# Fitting an antibody to a RING-type zinc finger

A histidine, flanked by a cysteine and two aspartates, marks the site this antibody is designed against. It lies in an acidic loop of a RING-type zinc finger from Corchorus olitorius, and nearby helices and a proline-leucine pair complete the surface.

Target sequence: MSDQQENNNNNEAEEFDMADALVMPAPDAKAEADRIRTMVSELPTAPSDDICSICHDDIEQGKQLSCNHVFHQNCIANALIQSGRECPLSRASV

Starting antibody Fv: VH: QVQLQQSGPELVRPGASVKISCKASGYNSKSRLFNWVKQRPGQGLEWIGWIIPSSGTIKYNEKFKGKATLTVDKSSSTAFMQLSSLTSEDSAVYFCATRDSSSEEYWGQGTTVTVSS VL: DIVMTQAAFSNPVTLGTSASISCRSSKSLLDFFGNSLLYWYLQRPGQSPQLLIYRVFERASGVPDRFSGSGSGTDFALRISRVEAEDVGVYYCGQGSVGTVTFGTGTKLELK

Structure prediction before any mutation:
Amino acid sequence: MSDQQENNNNNEAEEFDMADALVMPAPDAKAEADRIRTMVSELPTAPSDDICSICHDDIEQGKQLSCNHVFHQNCIANALIQSGRECPLSRASV
Amino acid sequence: QVQLQQSGPELVRPGASVKISCKASGYNSKSRLFNWVKQRPGQGLEWIGWIIPSSGTIKYNEKFKGKATLTVDKSSSTAFMQLSSLTSEDSAVYFCATRDSSSEEYWGQGTTVTVSS
Amino acid sequence: DIVMTQAAFSNPVTLGTSASISCRSSKSLLDFFGNSLLYWYLQRPGQSPQLLIYRVFERASGVPDRFSGSGSGTDFALRISRVEAEDVGVYYCGQGSVGTVTFGTGTKLELK
């Protein structure tokens, strides 16, 4: 297992560019996941009378993206980690 | 109890379009999100997309972009799906479903579309 | 894309005994808090699908307690204790982790 193991301290140019679906993320991918969770925790909290488009339950108080869509904190964090740093609805960069 | 009533069966020619309706009614209906699902004879379930009536937000399965168009009429609590450029591969039963909460989900009776020359 | 895989048939079961139906996801559905948006549906012959289980473990409203879900990550199962004739049909797992929906391939439960 040599060629795809370009992890010479895990900093090579083949960047983690979104929700890489490997069974276990490389160390850089885990750090990116932690950065995403932190960024989401720091987003504005906003009320919403809508459902979360990810889990389909009432939001009440959620995290608002720059595109103004509101999600549960855990739902949006997980979606960004798995699928990349775009709003699931607008595709705007997060 | 929430009820979803779908429009009746359609027999159509290849190349035509069809529009299926799904009307939500009943005690305490919220109809906050409508899913659409395809099932070909003897086959499994295939998700087409959903629409949120309050915002008009839509998400499609990539396979159905250009094939299906979802709309909603909030005043009548009716969701619609139009299927365009029909082929024999579009012959299926089409379901709508809505959820009032995580634990309460309601399905329409299905609409059979038959594409026949 | 997330692919949900099921065997096409379960082992035939005798009324009153237990059955188990498996579902495997091509990617882990586990979120940071240990939760997963994993659903189970039953489609009885000639009927629309019916939600049985949501969030891996939780029974939908009106679903008998003889239905229970289990699993984590990529491997999930639906257990049916004391199988009844009305439980005959096709069982689908489904996932909603990223705002899209993927159904499993379906498992037919048959009586001996």

Structures and outcomes here come from a predictive model rather than from measurement, so real binding may differ. Binder residues are marked VH or VL, and numbering is sequential along each chain. At the start, VH mainly faces the loop around target His56, while VL reaches both that loop and the helices. Each round modifies the current lead, the best design so far.

## Round 1: VL position 96

Problem: What happens when VL p.Gly96Ile adds a branched, nonpolar side chain to CDR-L3?

Solution: The design ranks better and becomes the current lead. Glycine only grazes target Ile54, whereas isoleucine rests against target His56, plausibly filling empty space. The pose also shifts, so the benefit may be partly indirect: VH Trp50 gains a hydrogen bond to target His56 and VH Arg99 a salt bridge to target Asp57, while VH Arg32 loses contacts.

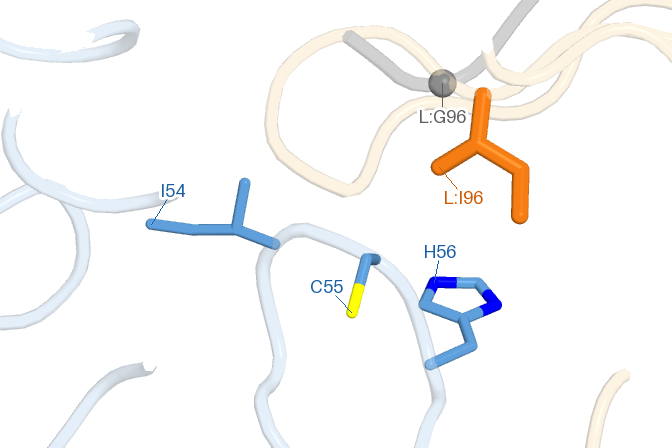
VL p.Gly96Ile, with the old residue in gray, the new in orange, and target Ile54, Cys55 and His56 in blue. These views use one predicted model apiece and draw its polar contacts as dashes; the text follows the consensus of the predictions, so the two can differ.

## Round 2: VH position 54

Problem: How does a positive charge in CDR-H2, from VH p.Ser54Arg, affect the design?

Solution: It ranks about the same, and the change is not kept. Serine hydrogen-bonds to target Asp50; arginine lies against that residue and forms a salt bridge with target Asp49. One polar interaction seems to replace another of similar worth.

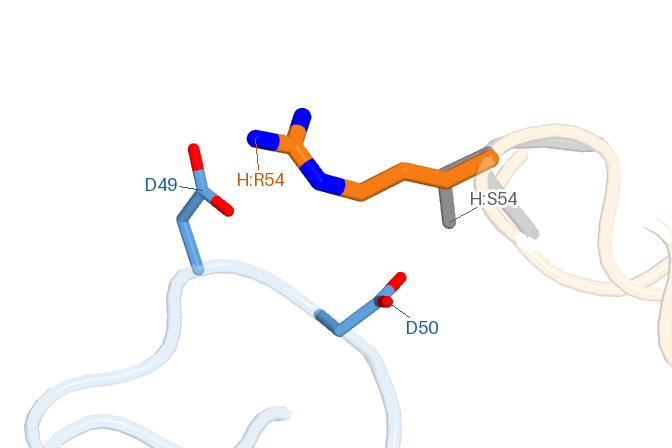
VH p.Ser54Arg beside target Asp49 and Asp50.

## Round 3: VL position 96

Problem: Can lysine take isoleucine's place in CDR-L3, through VL p.Ile96Lys?

Solution: The change is predicted to be harmful, so isoleucine stays. Lysine still touches target His56 and adds a hydrogen bond to the target Cys55 backbone, but VH Trp50 loses its bond to that histidine. Confining a charge here may cost more than the new bond repays.

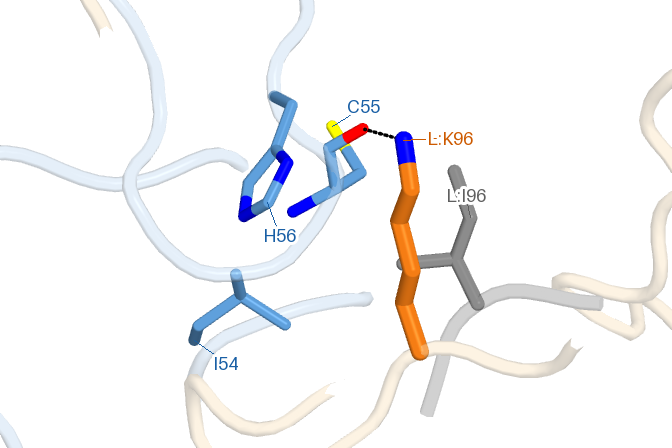
VL p.Ile96Lys with target Ile54, Cys55 and His56.

## Round 4: VL position 31

Problem: What follows when VL p.Asp31Leu removes a charge from CDR-L1?

Solution: It is predicted to be harmless but no improvement, and the current lead stands. Aspartate hydrogen-bonds to target Asn78, while the similarly sized leucine leans on target Asn74 and Asn78. That packing, with contacts regained by VH, may offset the lost bond.

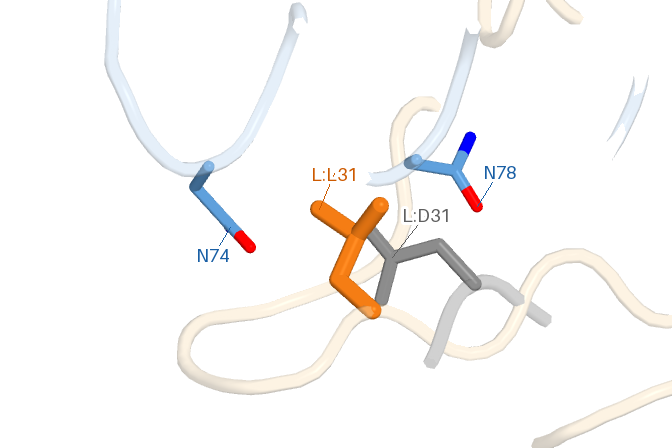
VL p.Asp31Leu near target Asn74 and Asn78.

## Round 5: VH position 29 and VL position 32

Problem: How do VH p.Ser29Lys in CDR-H1 and VL p.Phe32Tyr in CDR-L1 fare together?

Solution: The pair ranks better, and both changes are carried forward. Where serine has no lasting contact, lysine reaches target Asp58 in a salt bridge. Tyrosine keeps phenylalanine's contacts with target Ala33, Asn78 and Ile81, adding packing against target Arg37 and a hydrogen bond to target Asp34. The VL Gly99 backbone also gains a bond to target His56. Either change, or both, could be responsible.

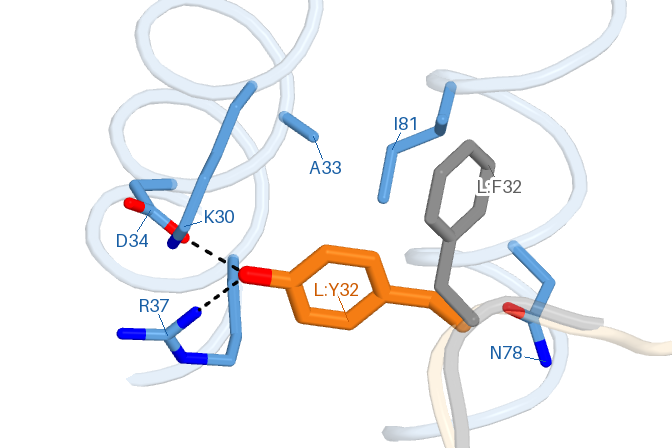
VL p.Phe32Tyr among target Ala33, Asp34, Arg37, Asn78 and Ile81.

## Round 6: VL positions 33 and 99

Problem: What comes of combining VL p.Phe33Asp in CDR-L1 with VL p.Gly99Tyr in CDR-L3?

Solution: This design ranks far worse and is dropped. Aspartate forms a salt bridge with target Arg37 but gives up the ring's broad contact with target Arg37, Asn74, Ala77 and Asn78. Tyrosine touches target Ile54 and Pro88, while glycine's backbone hydrogen bonds to target Ile54 and His56 disappear. Either loss could matter.

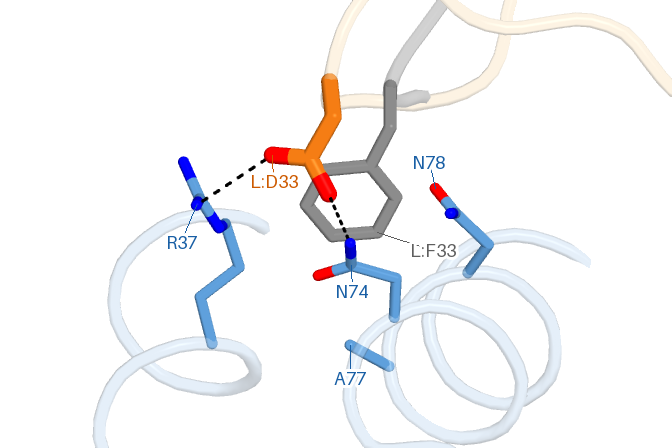
VL p.Phe33Asp with target Arg37, Asn74, Ala77 and Asn78.

## Round 7: VL position 30

Problem: Does an extra aromatic ring in CDR-L1, from VL p.Leu30Tyr, make a difference?

Solution: It ranks worse, so leucine remains. Leucine has no consistent target contact, and tyrosine only brushes target Asp20. The contacts do not explain the decline.

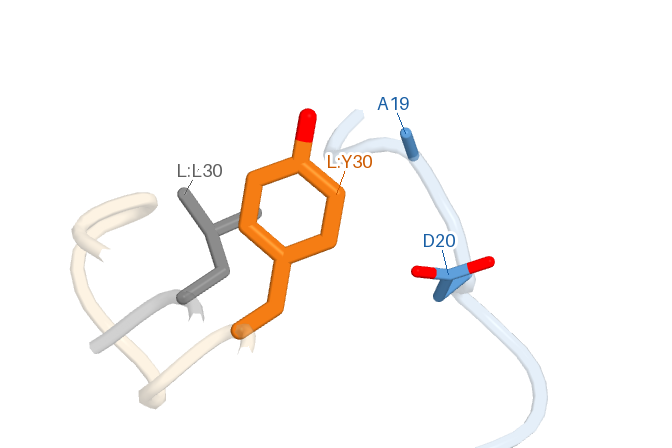
VL p.Leu30Tyr near target Ala19 and Asp20.

## Round 8: VH position 31 and VL position 37

Problem: What is the effect of VH p.Ser31Ala in CDR-H1 alongside VL p.Leu37Tyr in CDR-L1?

Solution: Together they are predicted to be harmful, and neither is kept. Alanine lacks a hydroxyl and loses serine's hydrogen bond and packing with target Asp50. Tyrosine meets target Cys55 as leucine does. Elsewhere, VL Gly99 loses its bond to target His56. The cost cannot be assigned to one change.

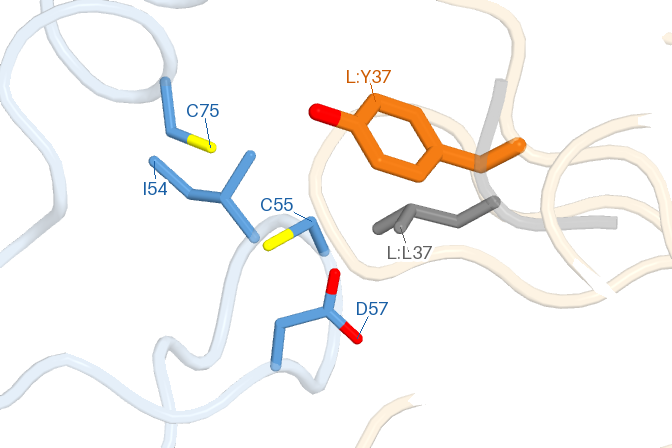
VL p.Leu37Tyr with target Ile54, Cys55, Asp57 and Cys75.

## Round 9: VL position 96

Problem: How does a smaller, polar, branched residue serve in CDR-L3, with VL p.Ile96Thr?

Solution: Threonine ranks far worse and is discarded. It hydrogen-bonds to the target Ile54 backbone, but isoleucine's packing against target Cys55 and His56 is gone, as is VH Trp50's hold on that histidine. Taken with glycine and lysine, this suggests the position needs nonpolar bulk.

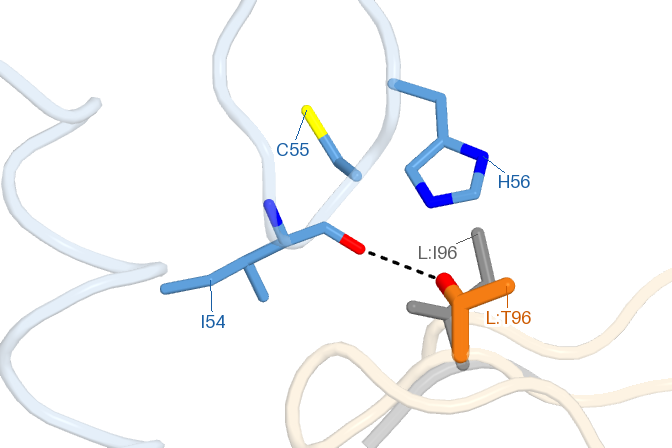
VL p.Ile96Thr near target Ile54, Cys55 and His56, with the old binder laid onto the new pose.

## Round 10: VH position 35

Problem: What happens when VH p.Asn35Asp turns a CDR-H1 amide into an acid?

Solution: The design ranks worse, leaving the current lead in place. Both residues scarcely reach target His56, but VH Arg99 loses its salt bridge with target Asp57, and VL Gly99 its bond to target His56. A negative charge may sit poorly near this acidic loop.

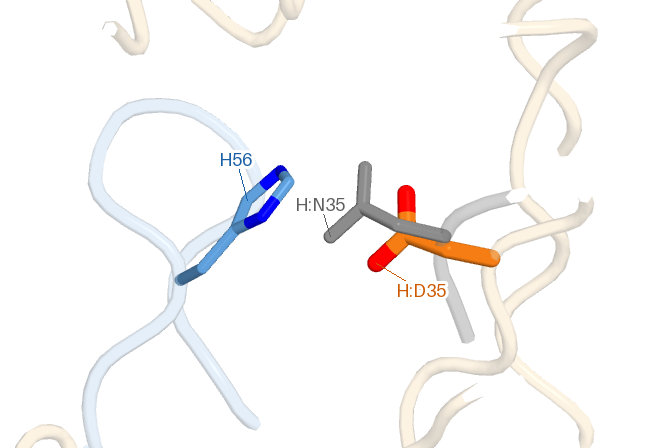
VH p.Asn35Asp beside target His56.

## Round 11: VH position 54

Problem: How does VH p.Ser54Arg fare in CDR-H2 with the round 5 changes present?

Solution: Now it is predicted to be helpful and joins the current lead. Serine's hydrogen bond to target Asp50 gives way to a salt bridge with target Asp49 and a hydrogen bond to its backbone. That backbone bond is absent in round 2 and may explain the difference. A change's value can depend on the design receiving it.

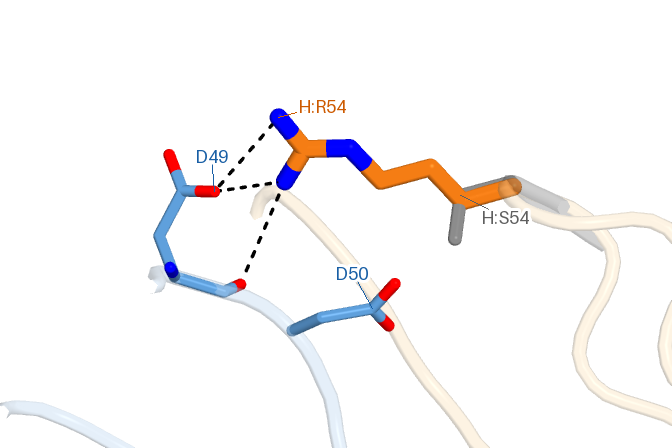
VH p.Ser54Arg with target Asp49 and Asp50.

## Round 12: VL position 37

Problem: What does VL p.Leu37Phe, exchanging one hydrophobic residue for another in CDR-L1, do?

Solution: It ranks far worse, and leucine is retained. Both side chains lie against target Cys55, but VL Gly99 loses its bond to target His56, as in the tyrosine-bearing design of round 8. A ring here may be too bulky for the neighboring loops to settle together.

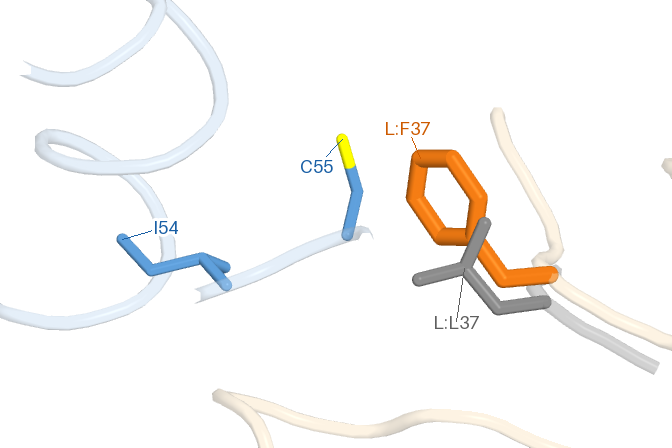
VL p.Leu37Phe beside target Ile54 and Cys55.

## Round 13: VL position 31

Problem: How does the design respond when VL p.Asp31Ala shortens this CDR-L1 side chain?

Solution: The change is predicted to be harmful and is set aside. Aspartate both touches and hydrogen-bonds to target Asn78, which alanine hardly reaches. Since leucine is tolerated in an earlier lead, filling the space may matter more than charge.

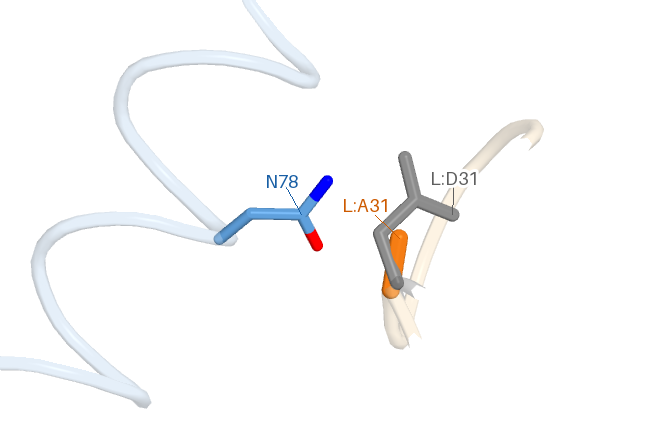
VL p.Asp31Ala near target Asn78.

## Round 14: VH position 35

Problem: What does a longer, nonpolar side chain bring to CDR-H1 in VH p.Asn35Met?

Solution: Methionine ranks far worse, so asparagine stays. The faint contact with target His56 vanishes, and salt bridges from VH Lys29 to target Asp58 and VH Lys30 to target Asp49 break, although other contacts form. With aspartate also unfavorable, asparagine may support the surrounding loop arrangement.

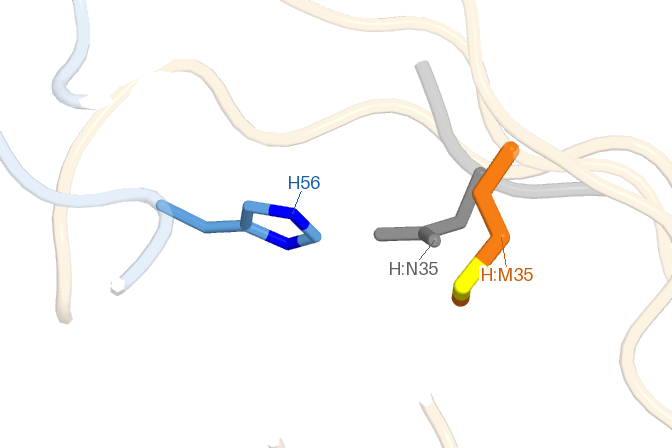
VH p.Asn35Met with target His56.

## Round 15: VH position 32

Problem: Does trading a charge for a ring in CDR-H1, with VH p.Arg32Tyr, matter?

Solution: The ranking is essentially unchanged, and the current lead keeps arginine. Both side chains merely skim target Ile51. Arginine's salt bridge to target Asp58 in the starting design is already absent, so there is probably little to lose.

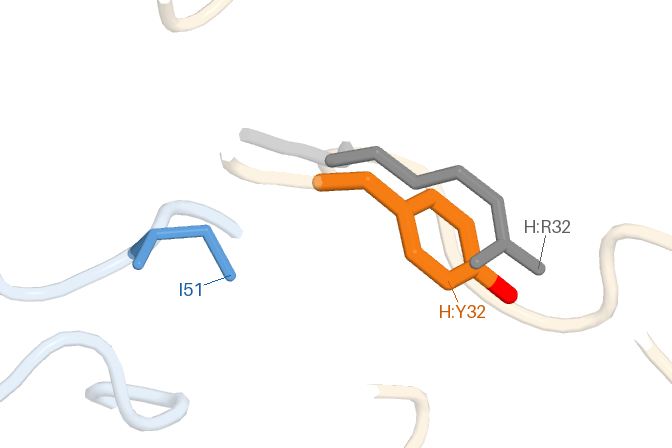
VH p.Arg32Tyr beside target Ile51.

## Round 16: VH position 31 and VL position 97

Problem: What results from pairing VH p.Ser31Thr in CDR-H1 with VL p.Ser97Asp in CDR-L3?

Solution: The pair is predicted to be very harmful and is not adopted. Despite retaining a hydroxyl, threonine loses serine's contacts with target Asp50. VL position 97 only grazes target Gln82 either way. VH Lys29 also loses its salt bridge, and VL Gly99 its bond to target His56; either change could cause this wider disturbance.

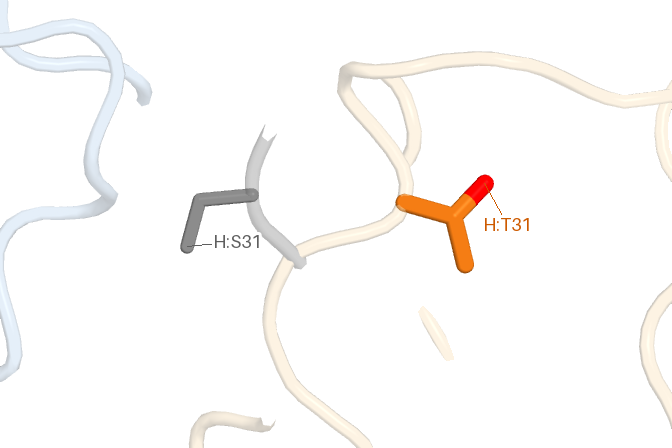
VH p.Ser31Thr, with the old binder laid onto the new pose and no target residue close enough to draw.

## Round 17: VL position 99

Problem: What happens when VL p.Gly99Leu adds a branched, nonpolar side chain to CDR-L3?

Solution: The design ranks worse, and glycine stays. Leucine touches target Ser53, Ile54, Pro88 and Leu89, but forfeits the backbone hydrogen bonds to target Ile54 and His56. Tyrosine loses the same bonds in round 6, suggesting that glycine lets the backbone approach closely.

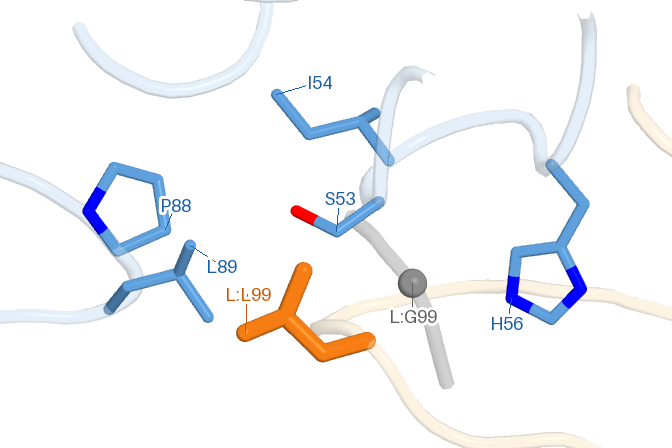
VL p.Gly99Leu among target Ser53, Ile54, His56, Pro88 and Leu89.

## What this target wants from a binder

The best design is the lead from round 11, carrying VH p.Ser29Lys, VH p.Ser54Arg, VL p.Phe32Tyr and VL p.Gly96Ile. It ranks far better than the start, and its interface is predicted with confidence.

Final design: VH: QVQLQQSGPELVRPGASVKISCKASGYNKKSRLFNWVKQRPGQGLEWIGWIIPRSGTIKYNEKFKGKATLTVDKSSSTAFMQLSSLTSEDSAVYFCATRDSSSEEYWGQGTTVTVSS VL: DIVMTQAAFSNPVTLGTSASISCRSSKSLLDYFGNSLLYWYLQRPGQSPQLLIYRVFERASGVPDRFSGSGSGTDFALRISRVEAEDVGVYYCGQISVGTVTFGTGTKLELK

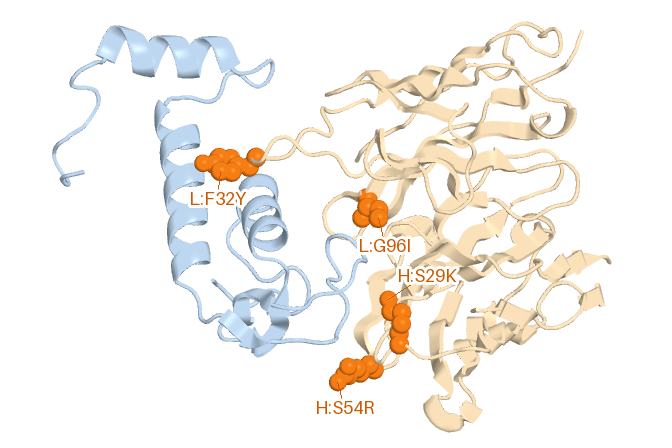
The whole final complex, with the target in pale blue, the binder in pale orange and the changed side chains as orange spheres.

Around target Cys55 and His56, the predictions favor a close, largely nonpolar fit: isoleucine at VL 96, leucine at VL 37 and the ring of VH Trp50. Glycine at VL 99 supplies backbone hydrogen bonds, and asparagine is preferred at VH 35 despite little direct contact.

For the target's aspartates, they favor positive charges and hydrogen-bond donors. VH Lys30 and VH Arg54 meet target Asp49, VH Ser31 meets target Asp50, VH Arg99 and VL Arg55 meet target Asp57, and VH Lys29 meets target Asp58. Against the helices, the favored design places aromatic rings at VL 32 and 33, with a side chain at VL 31 long enough to reach target Asn78.

The predictions disfavor polar or charged residues at VL 96, rings at VL 30 or 37, and bulk at VL 99. They generally favor preserving the packing and backbone bonds around target His56 over adding contacts at their expense.